# Substitutions in a minibinder against a bacterial Rieske protein

A loop histidine, flanked in sequence by tryptophan and phenylalanine, is the most distinctive residue of this site on a bacterial Rieske (2Fe-2S) protein. The rest of the site mixes aromatic and charged side chains on strands and loops. The binder is a helical minibinder of 77 residues. All structures and binding effects here are computed, so however plausible they look, they remain unmeasured predictions.

Target sequence: MTRHLVGNVSECTPGSKKIIEVGGRSIGIYNINGEYYAIRNLCPHQGAALCTGTTSAFITSSSPGEFCFEREGEIVRCPWHFWEFDIKTGCMIVDPRTRTKTYDISVERYDVSVNEEQIFVLL

Starting binder: QRRALERFRAEARAELERAFRGFRRQRLSLTRYEEVKNFLFQRMWYREYPDIDDEELHEAFFELFDEIFEELKEAFQ

Modelled complex:
Amino acid sequence: MTRHLVGNVSECTPGSKKIIEVGGRSIGIYNINGEYYAIRNLCPHQGAALCTGTTSAFITSSSPGEFCFEREGEIVRCPWHFWEFDIKTGCMIVDPRTRTKTYDISVERYDVSVNEEQIFVLL
Amino acid sequence: QRRALERFRAEARAELERAFRGFRRQRLSLTRYEEVKNFLFQRMWYREYPDIDDEELHEAFFELFDEIFEELKEAFQ
């Protein structure tokens, strides 16, 4: 694994993202509450540029017409077919009350380190 | 196929009507309406068609869902 310099912390403030090309991959760097996460900008469904999609909260509903919003900014939604992924883990968000063949789907994620205000992705 | 679409339309309307009443009760912002729309559609899609990987069908059902959402958004203003 090799560290790749991808930018300065000033280029990726809290709540923002930066899409980069490094190591032959398109990668989205997300700043979530001061912590950096990196996922591949490639939706495993049909190859859309996942990181161009909107980010949102994690939504739950325990009864009809009632909605809870948690983990603001931690979910990215594919712009083509709205598959959703947890940015921190790369795992697809699925309704736990349904059993689907997509249960094990995830997007590739990479470790991120910061040294002297420089952001590095490990590939 | 036509029966599935008609059933989906009825269920989608019922689900979305409950959501719009909830939007008012919870005083949700307009940006939350879109987030909840997407959440509800995906939940219904996986419930009804968990094993179908048909892009055209998925898009058609989403367009129908979105159409109903927009009608109710106007009605609940």
């Amino acid at each position: 694994m090799t560290r790749h310099l991808v930018g300065n912390v000033s280029e990726c403030t809290p709540g923002s993202k930066k899409i980069i090309e490094v190591g032959g991959r398109s990668i989205g760097i997300y700043n979530i509450n001061g912590e950096y996460y990196a996922i591949r900008n490639l939706c495993p469904h049909q190859g859309a540029a996942l990181c161009t999609g909107t980010t949102s909260a994690f939504i739950t509903s325990s009864s009809p017409g009632e909605f809870c919003f948690e983990r603001e900014g931690e979910i990215v939604r594919c712009p083509w077919h709205f598959w959703e992924f947890d940015i921190k883990t790369g795992c697809m968000i699925v309704d736990p009350r349904t059993r689907t063949k997509t249960y094990d789907i995830s997007v590739e994620r990479y470790d991120v380190s910061v040294n002297e205000e420089q952001i590095f992705v490990l590939l | 196929q036509r029966r599935a679409l008609e059933r989906f339309r009825a269920e989608a309307r019922a689900e979305l009507e409950r959501a719009f009443r909830g939007f008012r009760r919870q005083r949700l912002s307009l940006t939350r309406y879109e987030e909840v729309k997407n959440f509800l559609f995906q939940r219904m899609w996986y419930r009804e068609y968990p094993d179908i990987d048909d892009e055209e069908l998925h898009e058609a059902f989403f367009e129908l869902f979105d159409e109903i959402f927009e009608e109710l958004k106007e009605a609940f203003q």

Each round makes one or more substitutions in the reference, meaning the best design so far. Substituted positions always belong to the binder.

## Round 1: N to F at position 38

Predicted engagement of the target intensifies with N to F at position 38. On helix 2, the binder's asparagine rests against target R77 alone, whereas phenylalanine also reaches target F82, which binder H58 now touches too. The larger, nonpolar ring probably helps bury this aromatic patch. The variant becomes the reference.

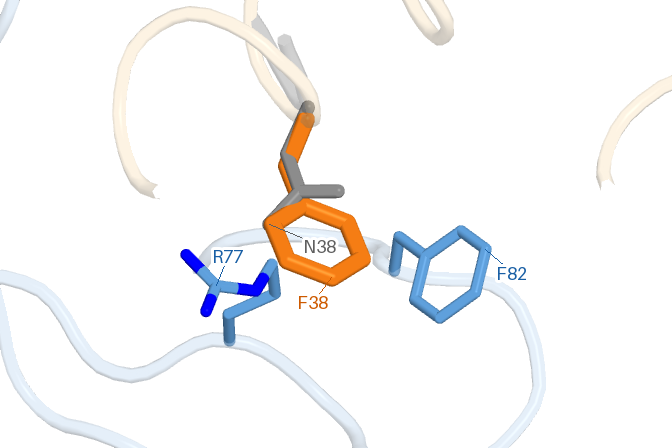
N to F at position 38, with the old side chain in gray, the new one in orange and target R77 and F82 in blue. These views use one predicted model apiece and draw its polar contacts as dashes; the text follows the consensus of the predictions, so the two can differ.

## Round 2: E to T at position 55

With E to T at position 55, computed binding strength seems level with the reference. The helix 3 glutamate hydrogen-bonds to target Q46 and H81, while threonine only lies against H81. New hydrogen bonds from binder D53 to target H45 and binder E59 to target H81 may compensate. The reference stands.

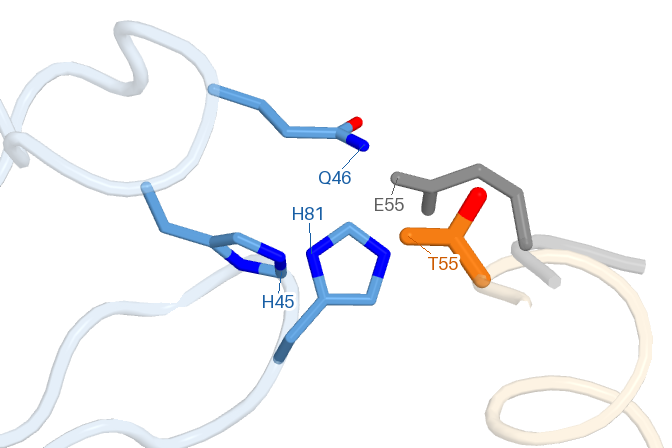
E to T at position 55, with target H45, Q46 and H81.

## Round 3: F to Y at position 62

In the variant with F to Y at position 62, modelled recognition of the target equals that of the reference. Either ring leans from helix 3 onto target F82, and the added hydroxyl finds no evident partner. The binder keeps F62.

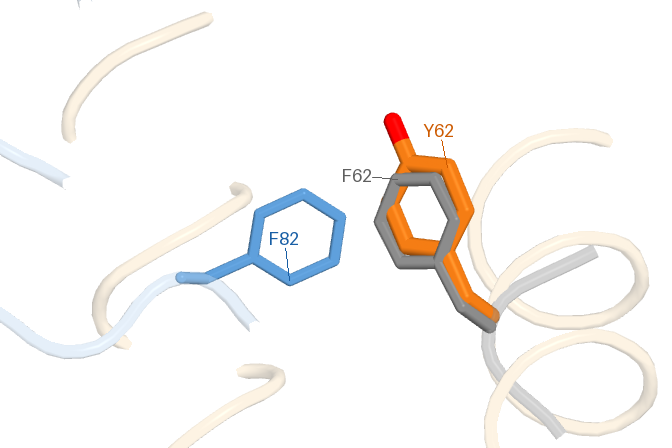
F to Y at position 62, beside target F82.

## Round 4: Q to N at position 26

Engagement is predicted to wane with Q to N at position 26. The helix 1 glutamine hydrogen-bonds to the backbone of target F67. Asparagine, one methylene shorter, bonds to the backbone of target G65 instead. Binder R25 loses its own bond there, and binder A19 leaves target F67, although binder E35 gains a bond to the backbone of target A57. Glutamine's reach may keep helix 1 seated along this loop, and Q26 stays.

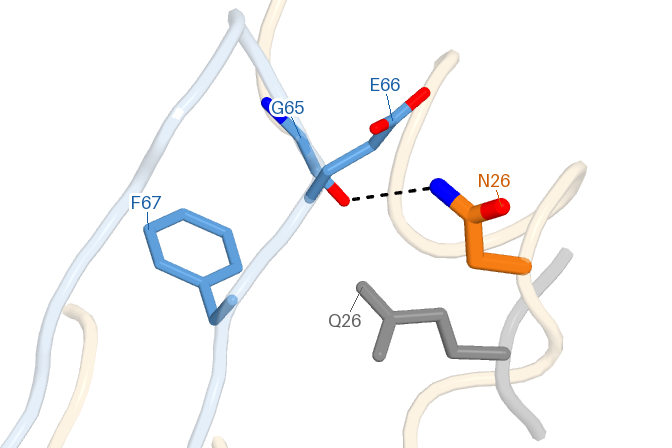
Q to N at position 26, with target G65, E66 and F67.

## Round 5: F to Y at position 38

For F to Y at position 38, predicted binding strength seems level with the reference. Tyrosine covers target R77 and F82 as phenylalanine does, suggesting that the shared ring is what matters. Binder F38 is retained.

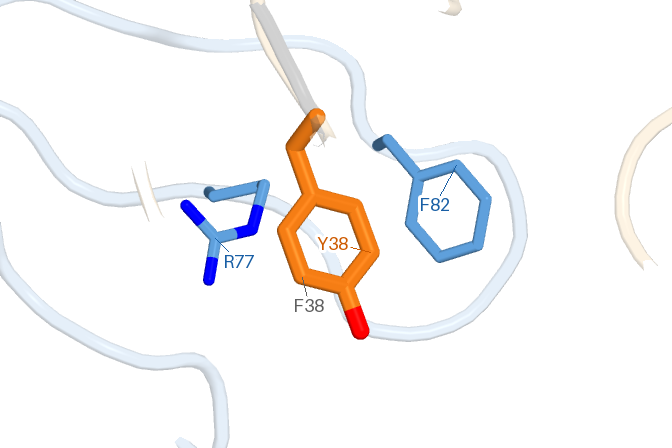
F to Y at position 38, with target R77 and F82.

## Round 6: R to I at position 18 and E to V at position 55

With R to I at position 18 and E to V at position 55, predicted recognition improves over the reference. On helix 1, arginine only grazes target P64 and G65, whereas isoleucine settles against P64. Valine gives up the glutamate's hydrogen bonds to target Q46 and H81 but lies against both.

Binder E59 now touches and hydrogen-bonds to target H81, while binder R43 loses its salt bridge to target D95 and binder Y46 no longer packs against target W83. Nonpolar contact plausibly suits the proline and histidine rings, but neither substitution can be credited alone. Both enter the reference.

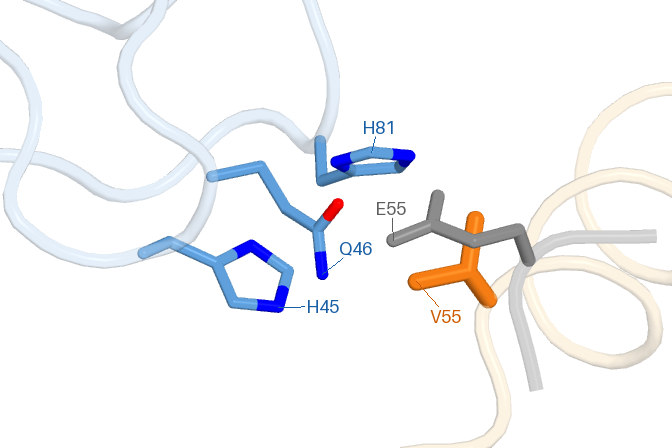
E to V at position 55, with target H45, Q46 and H81.

## Round 7: Q to N at position 42

Modelled engagement persists essentially unchanged with Q to N at position 42. The helix 2 glutamine hydrogen-bonds to the backbone of target H81 and touches target F82. Asparagine bonds to the backbone of F82 instead, apparently a fair exchange. The reference keeps Q42.

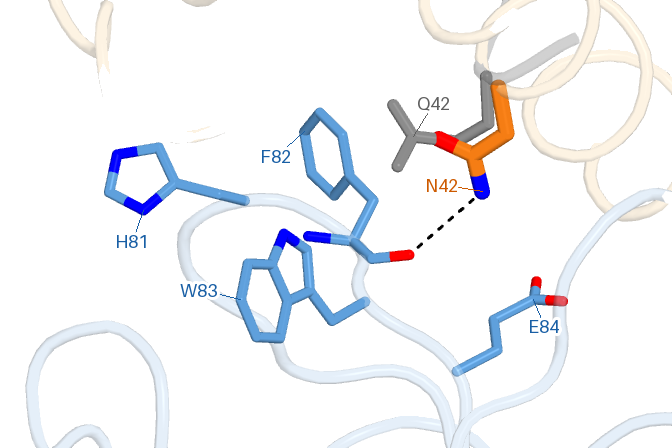
Q to N at position 42, with target H81, F82, W83 and E84.

## Round 8: F to L at position 39 and H to Y at position 58

With F to L at position 39 and H to Y at position 58, computed binding strength seems lower than for the reference. Binder F39 spans target I59, T60, S61 and F67, but leucine reaches only I59. Tyrosine keeps the histidine's contacts with target H81 and F82 and adds a hydrogen bond to the H81 backbone.

Binder L40 loses target F67, and binder F41 and Q42 lose target F82, though binder R43 regains its bridge to target D95. Reduced packing along helix 2 is a likely cause, but the two effects cannot be separated. Neither substitution is kept.

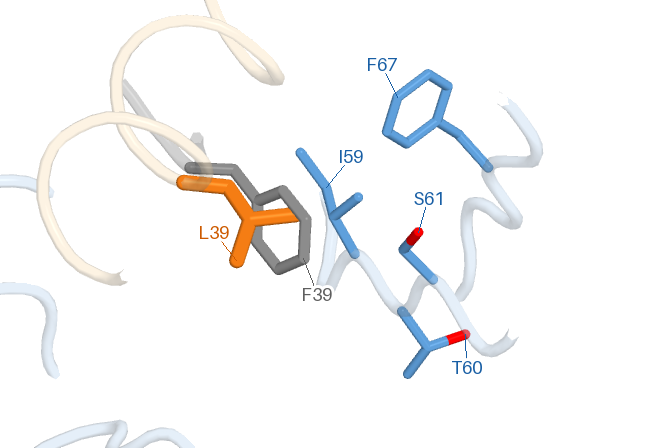
F to L at position 39, with target I59, T60, S61 and F67.

## Round 9: R to G at position 32

In the variant with R to G at position 32, predicted recognition is poorer than in the reference. Arginine lies along target F69 and forms a salt bridge with target E72, while glycine scarcely meets F69. Binder E35 gains a hydrogen bond to the backbone of target A57. The lost packing and charge pairing probably outweigh this, and glycine may also loosen helix 2. Binder R32 stays.

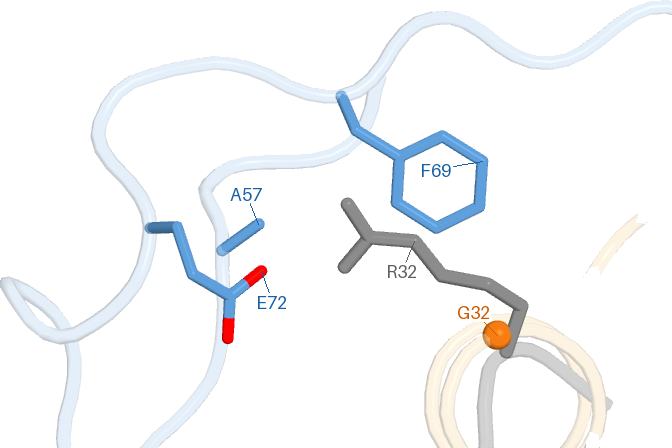
R to G at position 32, with target A57, F69 and E72.

## Round 10: T to R at position 31

Engagement is expected to hold about steady with T to R at position 31. The helix 2 threonine has no lasting contact with the target, while arginine forms a salt bridge with target E72. That glutamate already pairs with binder R32, so another positive charge may add little. The substitution is not adopted.

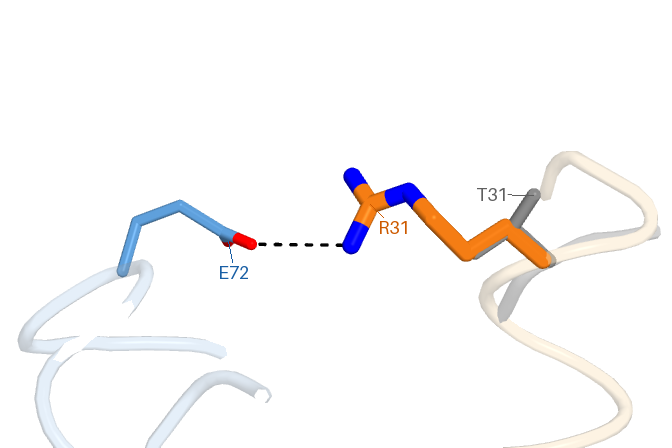
T to R at position 31, with target E72.

## Round 11: E to S at position 59

For E to S at position 59, modelled binding strength seems level with the reference. The helix 3 glutamate touches and hydrogen-bonds to target H81, which serine hardly reaches. The bond appears dispensable, perhaps because water competes for it. The binder retains E59.

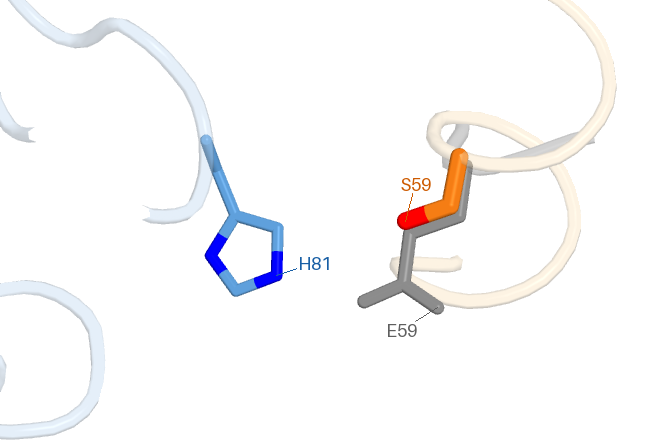
E to S at position 59, with target H81.

## Round 12: V to S at position 55

With V to S at position 55, computed recognition matches that of the reference. Serine replaces valine's packing against target Q46 and H81 with hydrogen bonds to both. Binder E59 lets go of target H81, and binder R43 again pairs with target D95. Valine thus seems inessential, which hints that binder I18 contributes to the gain in round 6. The reference keeps V55.

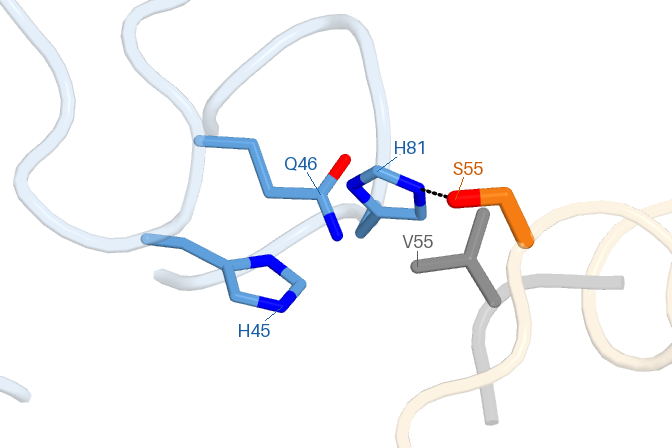
V to S at position 55, with target H45, Q46 and H81.

## Round 13: Y to M at position 46

Predicted engagement remains much the same with Y to M at position 46. The helix 2 tyrosine hydrogen-bonds to target W83, while methionine nestles against target W83, V94 and Y103. Binder Q42 and W45 also meet W83, and binder R43 bridges to target D95, but binder F41 and H58 leave target F82. Gains around one ring may cancel losses around the other. Binder Y46 stays.

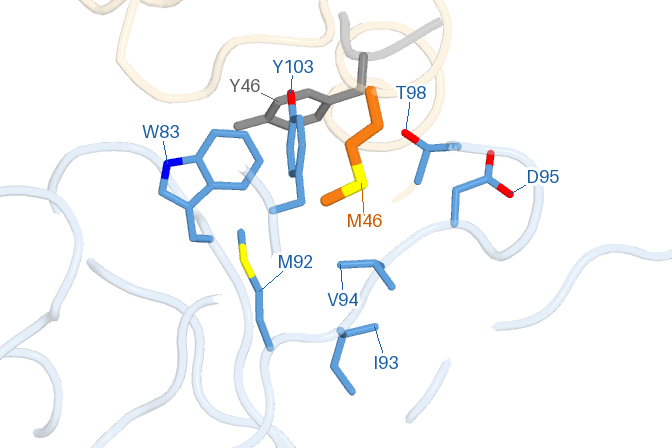
Y to M at position 46, with target residues including W83, V94, D95 and Y103.

## Round 14: E to G at position 56

For E to G at position 56, expected binding strength seems level with the reference. Neither residue makes a persistent contact with the target, and any cost of glycine to helix 3 does not show. The reference is unchanged.

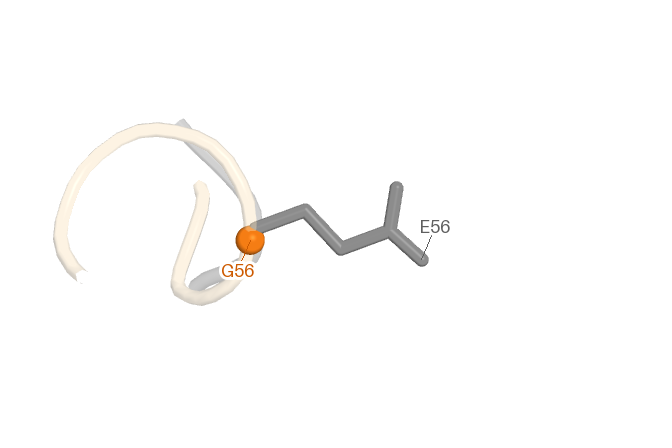
E to G at position 56, with no target residue near enough to draw.

## Round 15: V to S at position 36

In the variant with V to S at position 36, predicted recognition is far poorer than in the reference. Valine projects from helix 2 against target F67 and F69, whereas serine merely brushes target I59. Binder F23 and E35 pick up contact with target F69, E35 bonds to the backbone of target A57, and binder E59 stops packing against target H81. A small polar group probably leaves the two phenylalanine rings poorly covered. Binder V36 is retained.

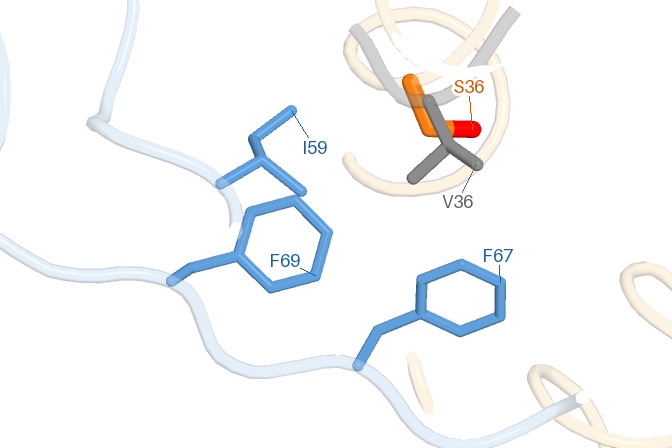
V to S at position 36, with target I59, F67 and F69.

## Round 16: T to R at position 31 and Q to N at position 42

Computed engagement is about unchanged with T to R at position 31 and Q to N at position 42. Arginine again adds a salt bridge to target E72, and asparagine again moves the backbone hydrogen bond from target H81 to F82. Binder R47 also pairs with target D95. These individually neutral substitutions show no joint benefit, and neither is carried forward.

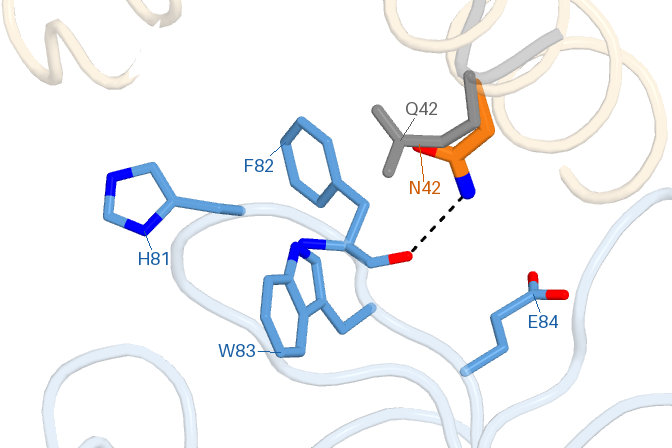
Q to N at position 42, with target H81, F82, W83 and E84.

## Round 17: E to F at position 35 and L to M at position 40

With E to F at position 35 and L to M at position 40, predicted binding strength seems far lower than for the reference. In the reference, binder E35 rests on target S56, near the like charge of target E72, and binder L40 touches target F67. The variant cannot be placed reliably on the target, so contacts cannot explain the drop or assign it to either substitution. Both are discarded.

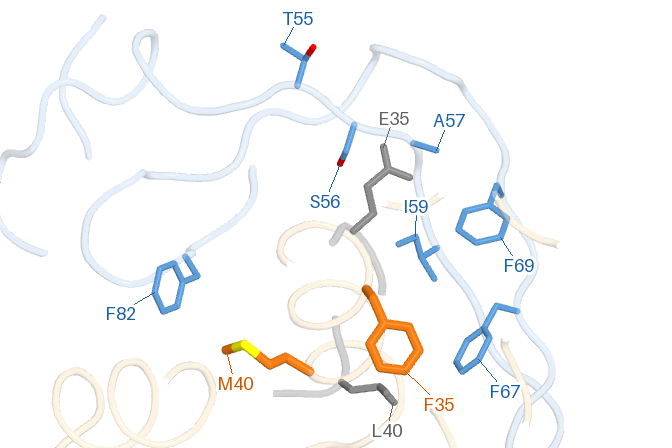
E to F at position 35 and L to M at position 40, overlaid on the reference's pose, with target residues including S56, F67 and F69.

## Round 18: E to H at position 35

With E to H at position 35, modelled recognition is on a par with the reference. Histidine keeps the contact with target S56, adds target T54 and removes the negative charge near target E72. That repulsion therefore appears to cost little. The binder keeps E35.

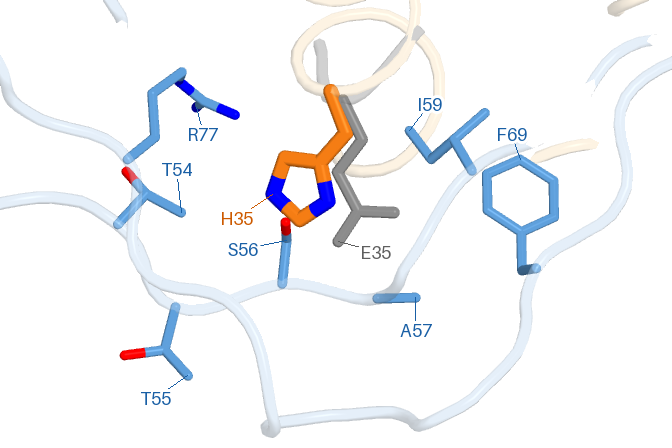
E to H at position 35, with target residues including T54, S56 and F69.

## Round 19: P to S at position 50

Engagement is predicted to persist unchanged with P to S at position 50. In this binder loop, proline skims target R99, T100 and K101, and serine skims only R99. Such faint contacts probably contribute little, and the reference stands.

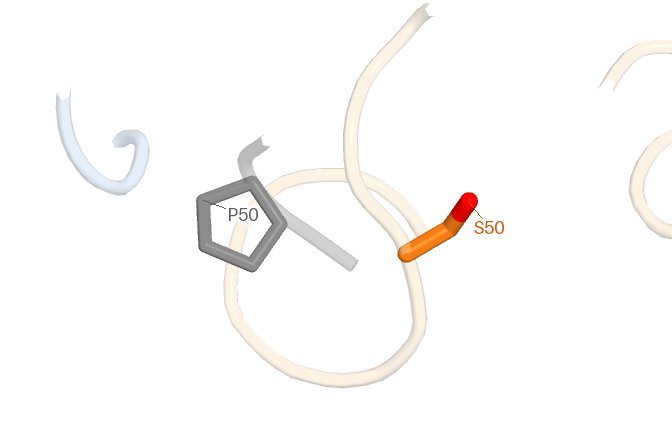
P to S at position 50, with the old binder overlaid on the new pose and no target residue near enough to draw.

## The final design

The best design is the reference set in round 6. It carries R to I at position 18, N to F at position 38 and E to V at position 55. It is predicted to bind far better than the starting design, and its interface is modelled with confidence.

Final binder: QRRALERFRAEARAELEIAFRGFRRQRLSLTRYEEVKFFLFQRMWYREYPDIDDVELHEAFFELFDEIFEELKEAFQ

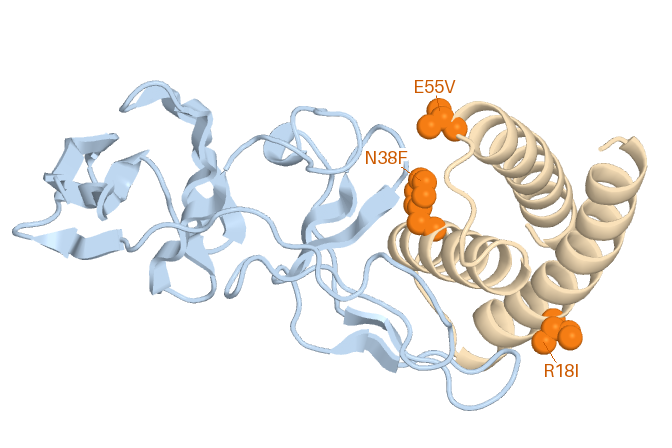
The final complex, with the target in pale blue, the binder in pale orange and side chains that differ from the start as orange spheres.

## What this target wants from a binder

The predictions favor nonpolar cover for target F67 and F69, most clearly from a hydrophobic side chain such as valine at binder position 36. Nearby, they favor glutamine at 26, long enough to reach the backbone of target F67, and arginine at 32, which meets both target F69 and E72. An aromatic ring at binder position 38, either F or Y, suits target R77 and F82. On evidence from paired substitutions, they also favor phenylalanine at 39 and isoleucine at 18 together with a small residue at 55, either valine or serine.

Polar contacts around target H81 appear exchangeable, and extra salt bridges to target E72 or D95 bring no predicted gain. In the binder, the predictions argue against asparagine at 26, glycine at 32, and leucine at 39 combined with tyrosine at 58. They weigh most heavily against serine at 36 and against phenylalanine at 35 combined with methionine at 40.